# Fitting a nanobody to a DUF5606 domain

A tyrosine on one strand of the target sat where the nanobody's CDR1 and CDR3 loops met, offering both a ring to pack against and a hydrogen-bonding partner. It belongs to a DUF5606 domain-containing protein from Saprospirales. All structures here were computed, and each mutation's effect was inferred from how a model rated the interface, not measured.

Target sequence: MNIKDLVVVTGIPGIQRIAASRNNGMMVEDLDSGKVHFASIRKHQFSPLESISIYTDDSDAVELKAVLQSMLDNLEETPPVPPNSKPEDLRMYFSKILPNYDRDQVHVSDIKKLIRWFHFLNERGFLTAAADEEE

Starting nanobody and first lead: QVQLVESGGGLVQPGGSLRLSCAASGFPFRFHGMTWVRQAPGKGPEWIATIIGKDIKFYADSTKGRFTISRDNAKNTLYLQMTSLKPEDTALYYCARLPQLPPGGEDYDYRGPGTQVTVSS

## The binding loops and the target's strands

The first design combined Phe31Lys/Pro102Gly. In CDR1, Phe31 had rested on the target's Ser53, Ala61 and Glu63, while Pro102 in CDR3 touched target Ser47 and Ile52. The predicted loss was large, and the nanobody could not be placed with confidence. Lysine may have been a poor substitute for a flat ring, or glycine may have loosened the loop.

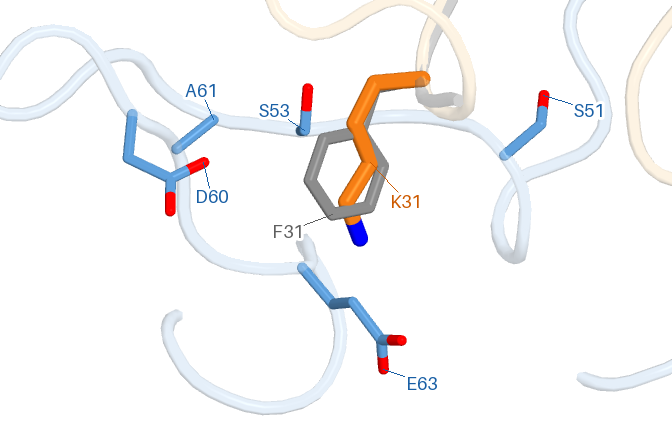
Phe31Lys laid onto the earlier pose, with the old side chain gray, the new one orange, and target residues including Ser53, Ala61 and Glu63 blue. Only one of the repeated predictions is pictured each time, with dashes for its possible hydrogen bonds; only those that persist from model to model count as bonds in the text.

Gly53Glu/Leu101Gly changed a CDR2 glycine that grazed target Ser51 and a CDR3 leucine lying against target Ile54 and Asp110. This too brought a large predicted loss and no reliable pose. Removing leucine's hydrophobic bulk and adding a charge at the interface were both plausible causes.

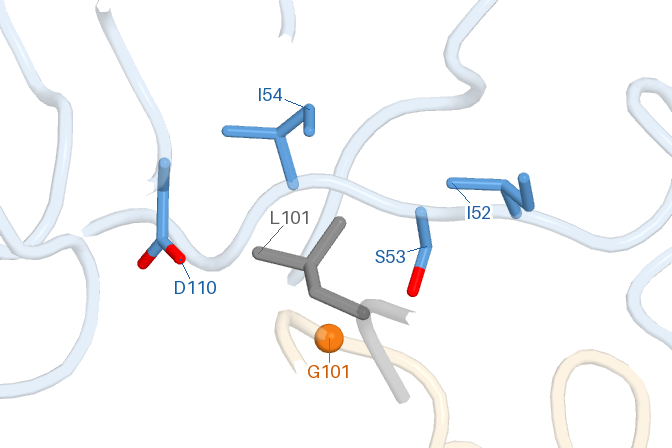
Leu101Gly beside target Ile52, Ile54 and Asp110.

Ile56Leu rearranged a CDR2 side chain that leaned on target Met26 and Pro48. The prediction hardly moved. Leucine kept both partners, suggesting that this nonpolar patch accepted either shape.

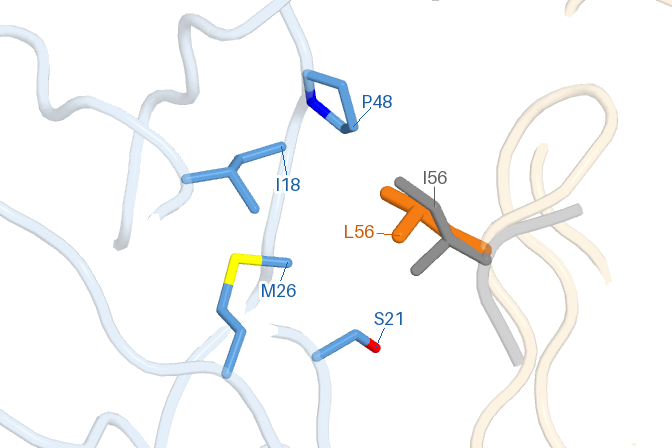
Ile56Leu beside target Met26 and Pro48.

Next came Phe58Leu/Tyr59His. Phe58 had nestled among target Asn23, Gly25, Ile41 and Phe46, and Tyr59 shared a backbone-to-backbone hydrogen bond with that Asn23. A large predicted loss followed, leaving the pose uncertain. Because a backbone bond needs no particular side chain, the missing phenylalanine ring seemed the likelier cause, though neither mutation was tried alone.

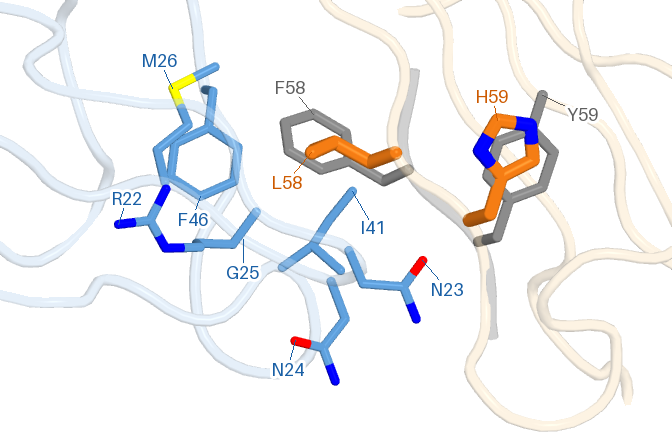
Phe58Leu/Tyr59His near target Asn23, Gly25, Ile41 and Phe46.

## Around the target's Ser53 and Tyr55

Phe31Leu/Pro103Leu replaced the ring lying on target Ser53, Ala61 and Glu63, along with a proline touching target Thr10. The result was a predicted loss. Leu31 no longer reached Glu63, Leu103 met target Asp110, and the binder's Gln100 stopped packing against Ser53. Leucine may have covered the strands less fully than the ring had.

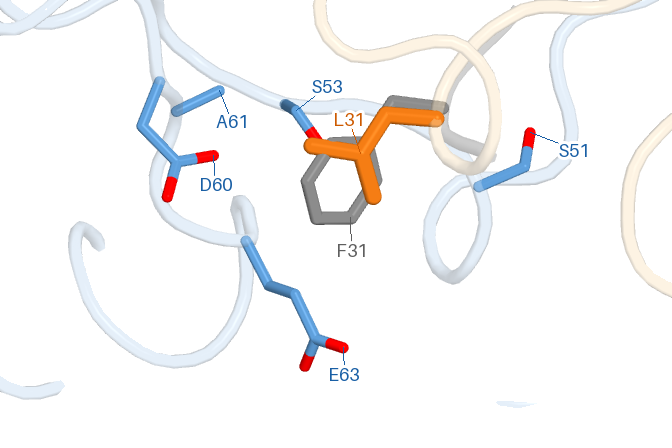
Phe31Leu near target Ser53, Ala61 and Glu63.

His32Phe removed a histidine that hydrogen-bonded to target Tyr55. It came out about level with the current lead. Phenylalanine packed against Tyr55 instead, perhaps compensating for the bond, while the binder's Pro102 lost touch with target Ile52.

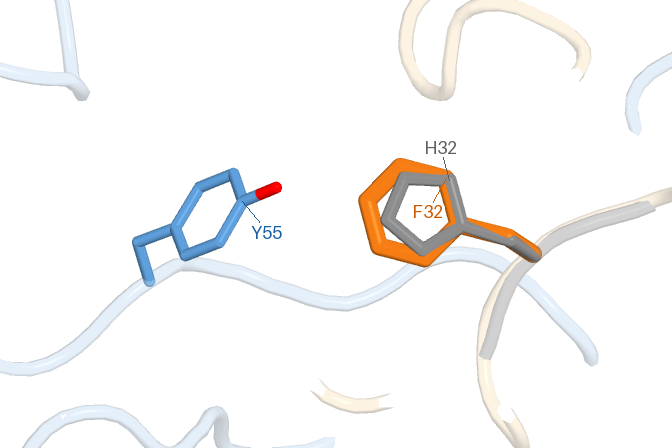
His32Phe beside target Tyr55.

His32Trp/Pro103Gln altered that same partner of Tyr55 and the proline on target Thr10. The pair produced a predicted loss. With no dependable pose, contacts could not explain it, although tryptophan may have been too bulky here.

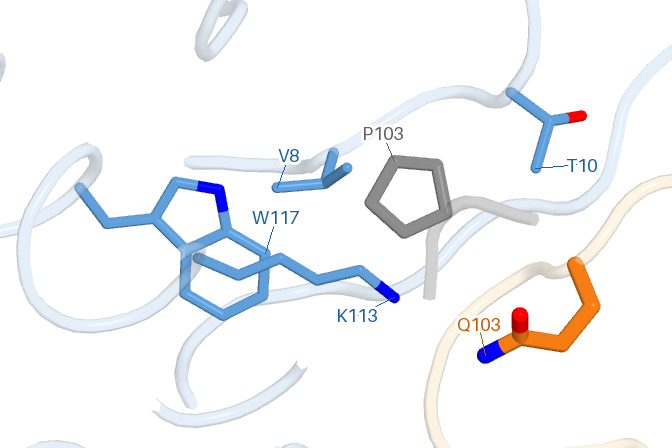
Pro103Gln laid onto the earlier pose, near target Val8, Thr10, Lys113 and Trp117.

Gln100Gly stripped away a CDR3 side chain that hydrogen-bonded to target Ser53 and lay against both it and Tyr55. No real predicted change resulted. Glycine only brushed target Ile52 and Ser53, and the binder's Pro103 left Thr10. Glutamine's contacts apparently contributed less than their appearance suggested.

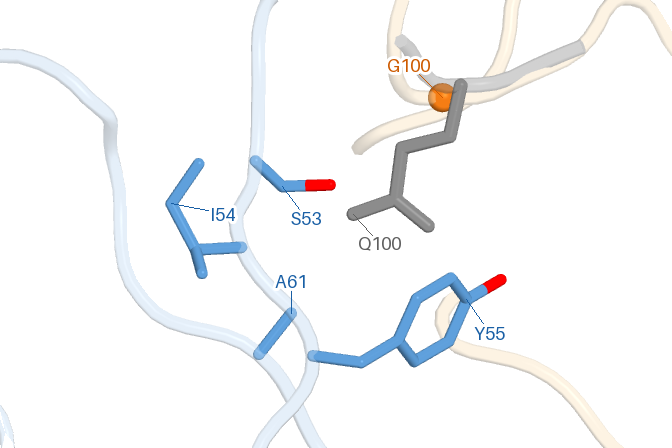
Gln100Gly near target Ser53 and Tyr55.

## Between strand and helix

His32Tyr/Leu101Trp enlarged both the histidine bonded to target Tyr55 and the leucine on target Ile54 and Asp110. The predicted outcome was a draw, so the starting nanobody remained the current lead. Tyr32 kept the hydrogen bond, and Trp101 spanned from target Ile52 and Ile54 to the helix residues Lys113, Leu114 and Trp117. The binder's Pro102 traded target Ser47 for Asp110, while its Pro28 and Gln100 lost packing against Tyr55 and Ser53, respectively. Gains and losses may have cancelled.

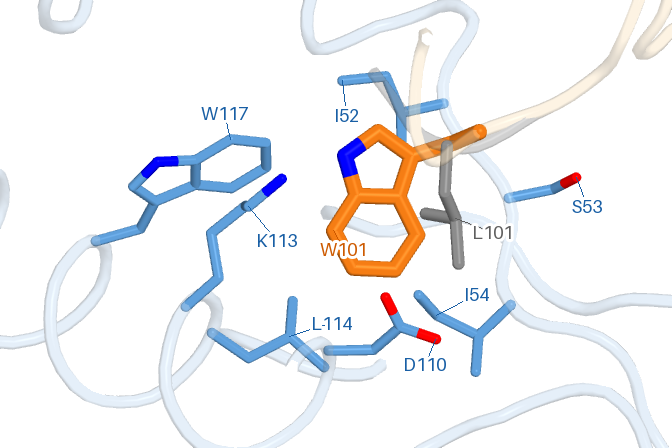
Leu101Trp among target Ile52, Ile54, Lys113, Leu114 and Trp117.

Lys57Arg/Leu101Trp paired the same replacement of the leucine on Ile54 and Asp110 with a change to a CDR2 lysine that skimmed target Arg22. This gave a predicted gain and became the current lead. Arg57 stayed peripheral, whereas Trp101 kept leucine's partners and added target Ile52 and Trp117. The larger ring probably filled this hydrophobic space better, outweighing packing lost by the binder's Gln100 and Pro103, but a contribution from arginine could not be excluded.

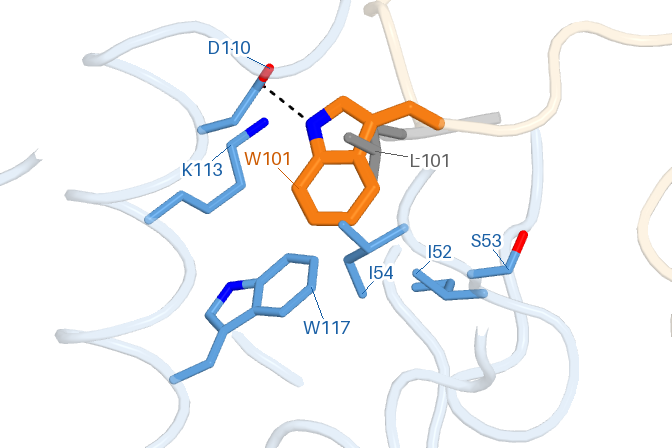
Leu101Trp among target Ile52, Ile54, Asp110 and Trp117.

His32Tyr was then made alone on the new lead, again replacing the histidine bonded to target Tyr55. It registered a predicted loss. The hydrogen bond survived, but the binder's Gln100 no longer packed against Tyr55. The longer side chain may have disturbed its neighbours, which could also have masked a benefit from Trp101 in the earlier pairing.

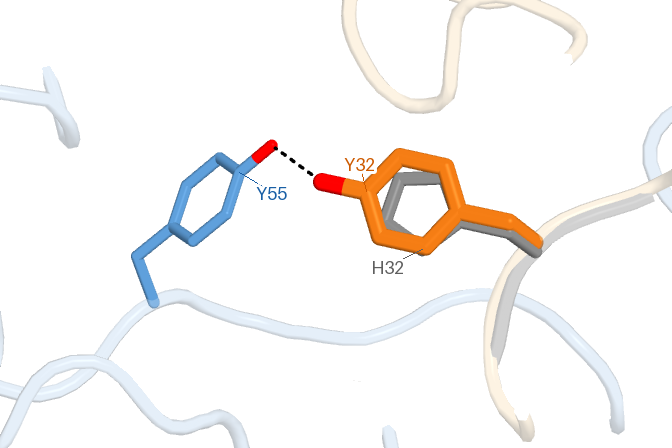
His32Tyr beside target Tyr55.

## From the target's Gln45 to Asp110

Glu106Gly changed a CDR3 residue linked through its backbone to target Gln45. Neither a predicted gain nor a loss emerged, and glutamate stayed. Glycine made the same hydrogen bond, so the side chain appeared dispensable. Meanwhile, the binder's Gln100 exchanged its packing against Tyr55 for a bond to the backbone of target Ser51.

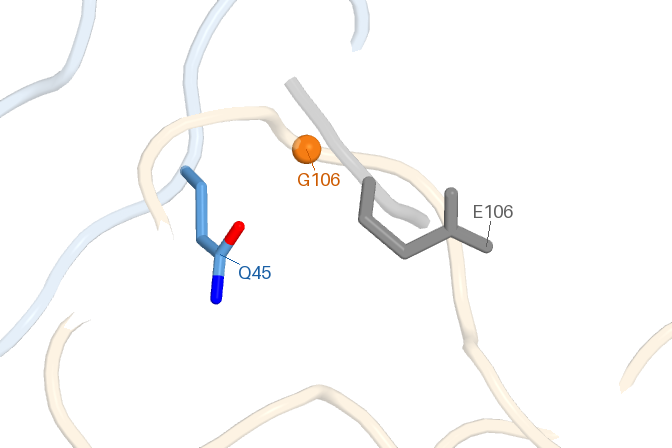
Glu106Gly beside target Gln45.

Gly53Leu/Pro103Ser involved residues that, in the current lead, made only glancing contact with target Ser51 and Gln45, respectively. The design earned a predicted gain, and both mutations were carried forward. Leu53 settled against target Pro48, Glu50 and Ser51, and Ser103 formed a backbone hydrogen bond to Gln45. The binder's Gln100 regained its packing against Ser53, and the Pro102 backbone bonded to target Lys113. Leucine plausibly filled unused space while serine let the loop adjust, but their shares could not be separated.

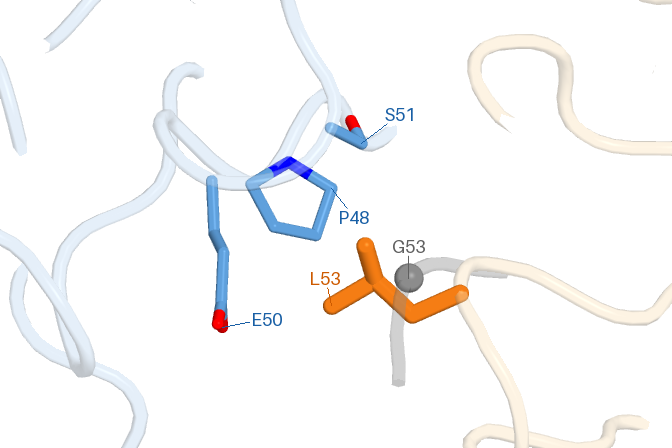
Gly53Leu beside target Pro48, Glu50 and Ser51.

Arg30Phe/Phe31Gln replaced an arginine salt-bridged to target Asp60 and the ring covering target Ser53, Ala61 and Glu63. Against the current lead, it was a predicted loss. Phe30 found no lasting partner, though Gln31 hydrogen-bonded to Ser53. The binder's Pro28, Ile52 and Gln100 also lost contacts. The new polar bond probably could not replace both the charge pair and the ring's packing.

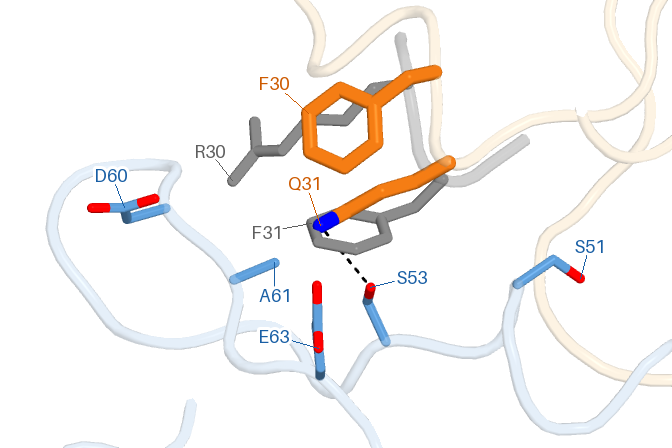
Arg30Phe/Phe31Gln near target Ser53, Asp60, Ala61 and Glu63.

Pro102Asn changed a proline that by now touched target Val8, Ser47 and Trp117 and bonded through its backbone to Lys113. A predicted gain made this design the current lead. Asn102 packed against target Asp110 and hydrogen-bonded to it, a natural pairing of amide and carboxylate. The loop's other contacts shifted too: the backbones of Pro99 and Gln100 bonded to target Gln45, and Trp101 left Ile54 and bonded to the backbone of target Ser53. Gln100 gave up its own bond to that backbone and its packing there. The benefit may have come from this rearrangement as well as from the amide.

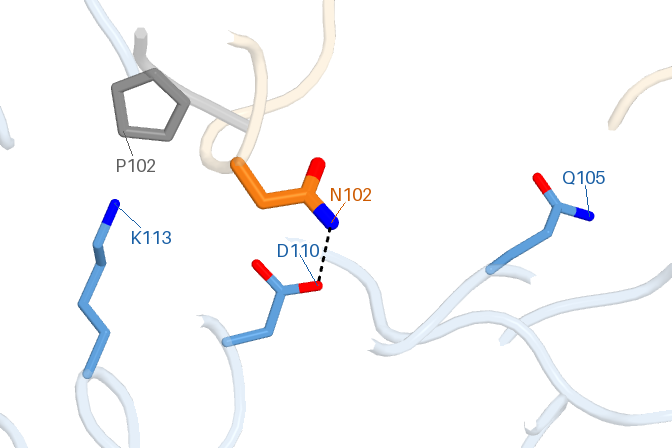
Pro102Asn near target Gln105, Asp110 and Lys113, with the old binder laid onto the new pose.

## The whole interface

The best design carried Gly53Leu/Lys57Arg/Leu101Trp/Pro102Asn/Pro103Ser. It showed a large predicted gain over the start, with a confidently modelled interface.

Final sequence: QVQLVESGGGLVQPGGSLRLSCAASGFPFRFHGMTWVRQAPGKGPEWIATIILKDIRFYADSTKGRFTISRDNAKNTLYLQMTSLKPEDTALYYCARLPQWNSGGEDYDYRGPGTQVTVSS

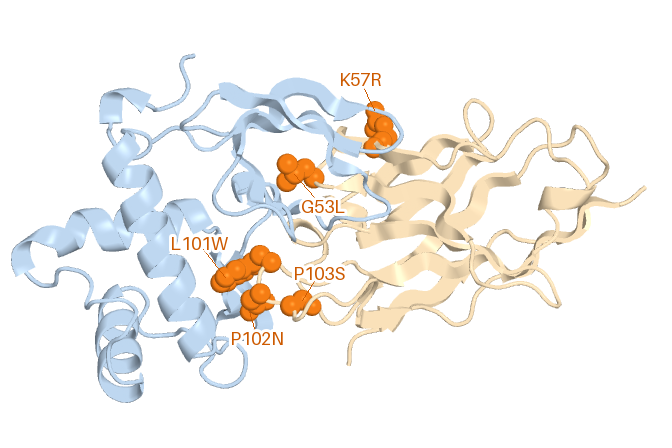
The final complex, with the target pale blue, the binder pale orange and side chains that differ from the start as orange spheres.

In CDR3, the predictions favored a large aromatic at binder position 101, reaching target Ile52 and Trp117, and asparagine at 102 to pair with Asp110. They also favored leucine at 53, over target Pro48, together with serine at 103. Of these gains, only asparagine's was isolated.

The favored designs kept the binder's Arg30 opposite target Asp60, Phe31 across the strands, and Phe58 against target Ile41 and Phe46, with Tyr59 beside it. Position 32 suited histidine or phenylalanine, position 56 accepted isoleucine or leucine, and the side chains at 100 and 106 mattered little when tested.

The predictions argued against tyrosine at 32. On the evidence of paired mutations only, they also discouraged tryptophan there, removing the rings at 31 or 58, glutamate at 53, and glycine at 101 or 102.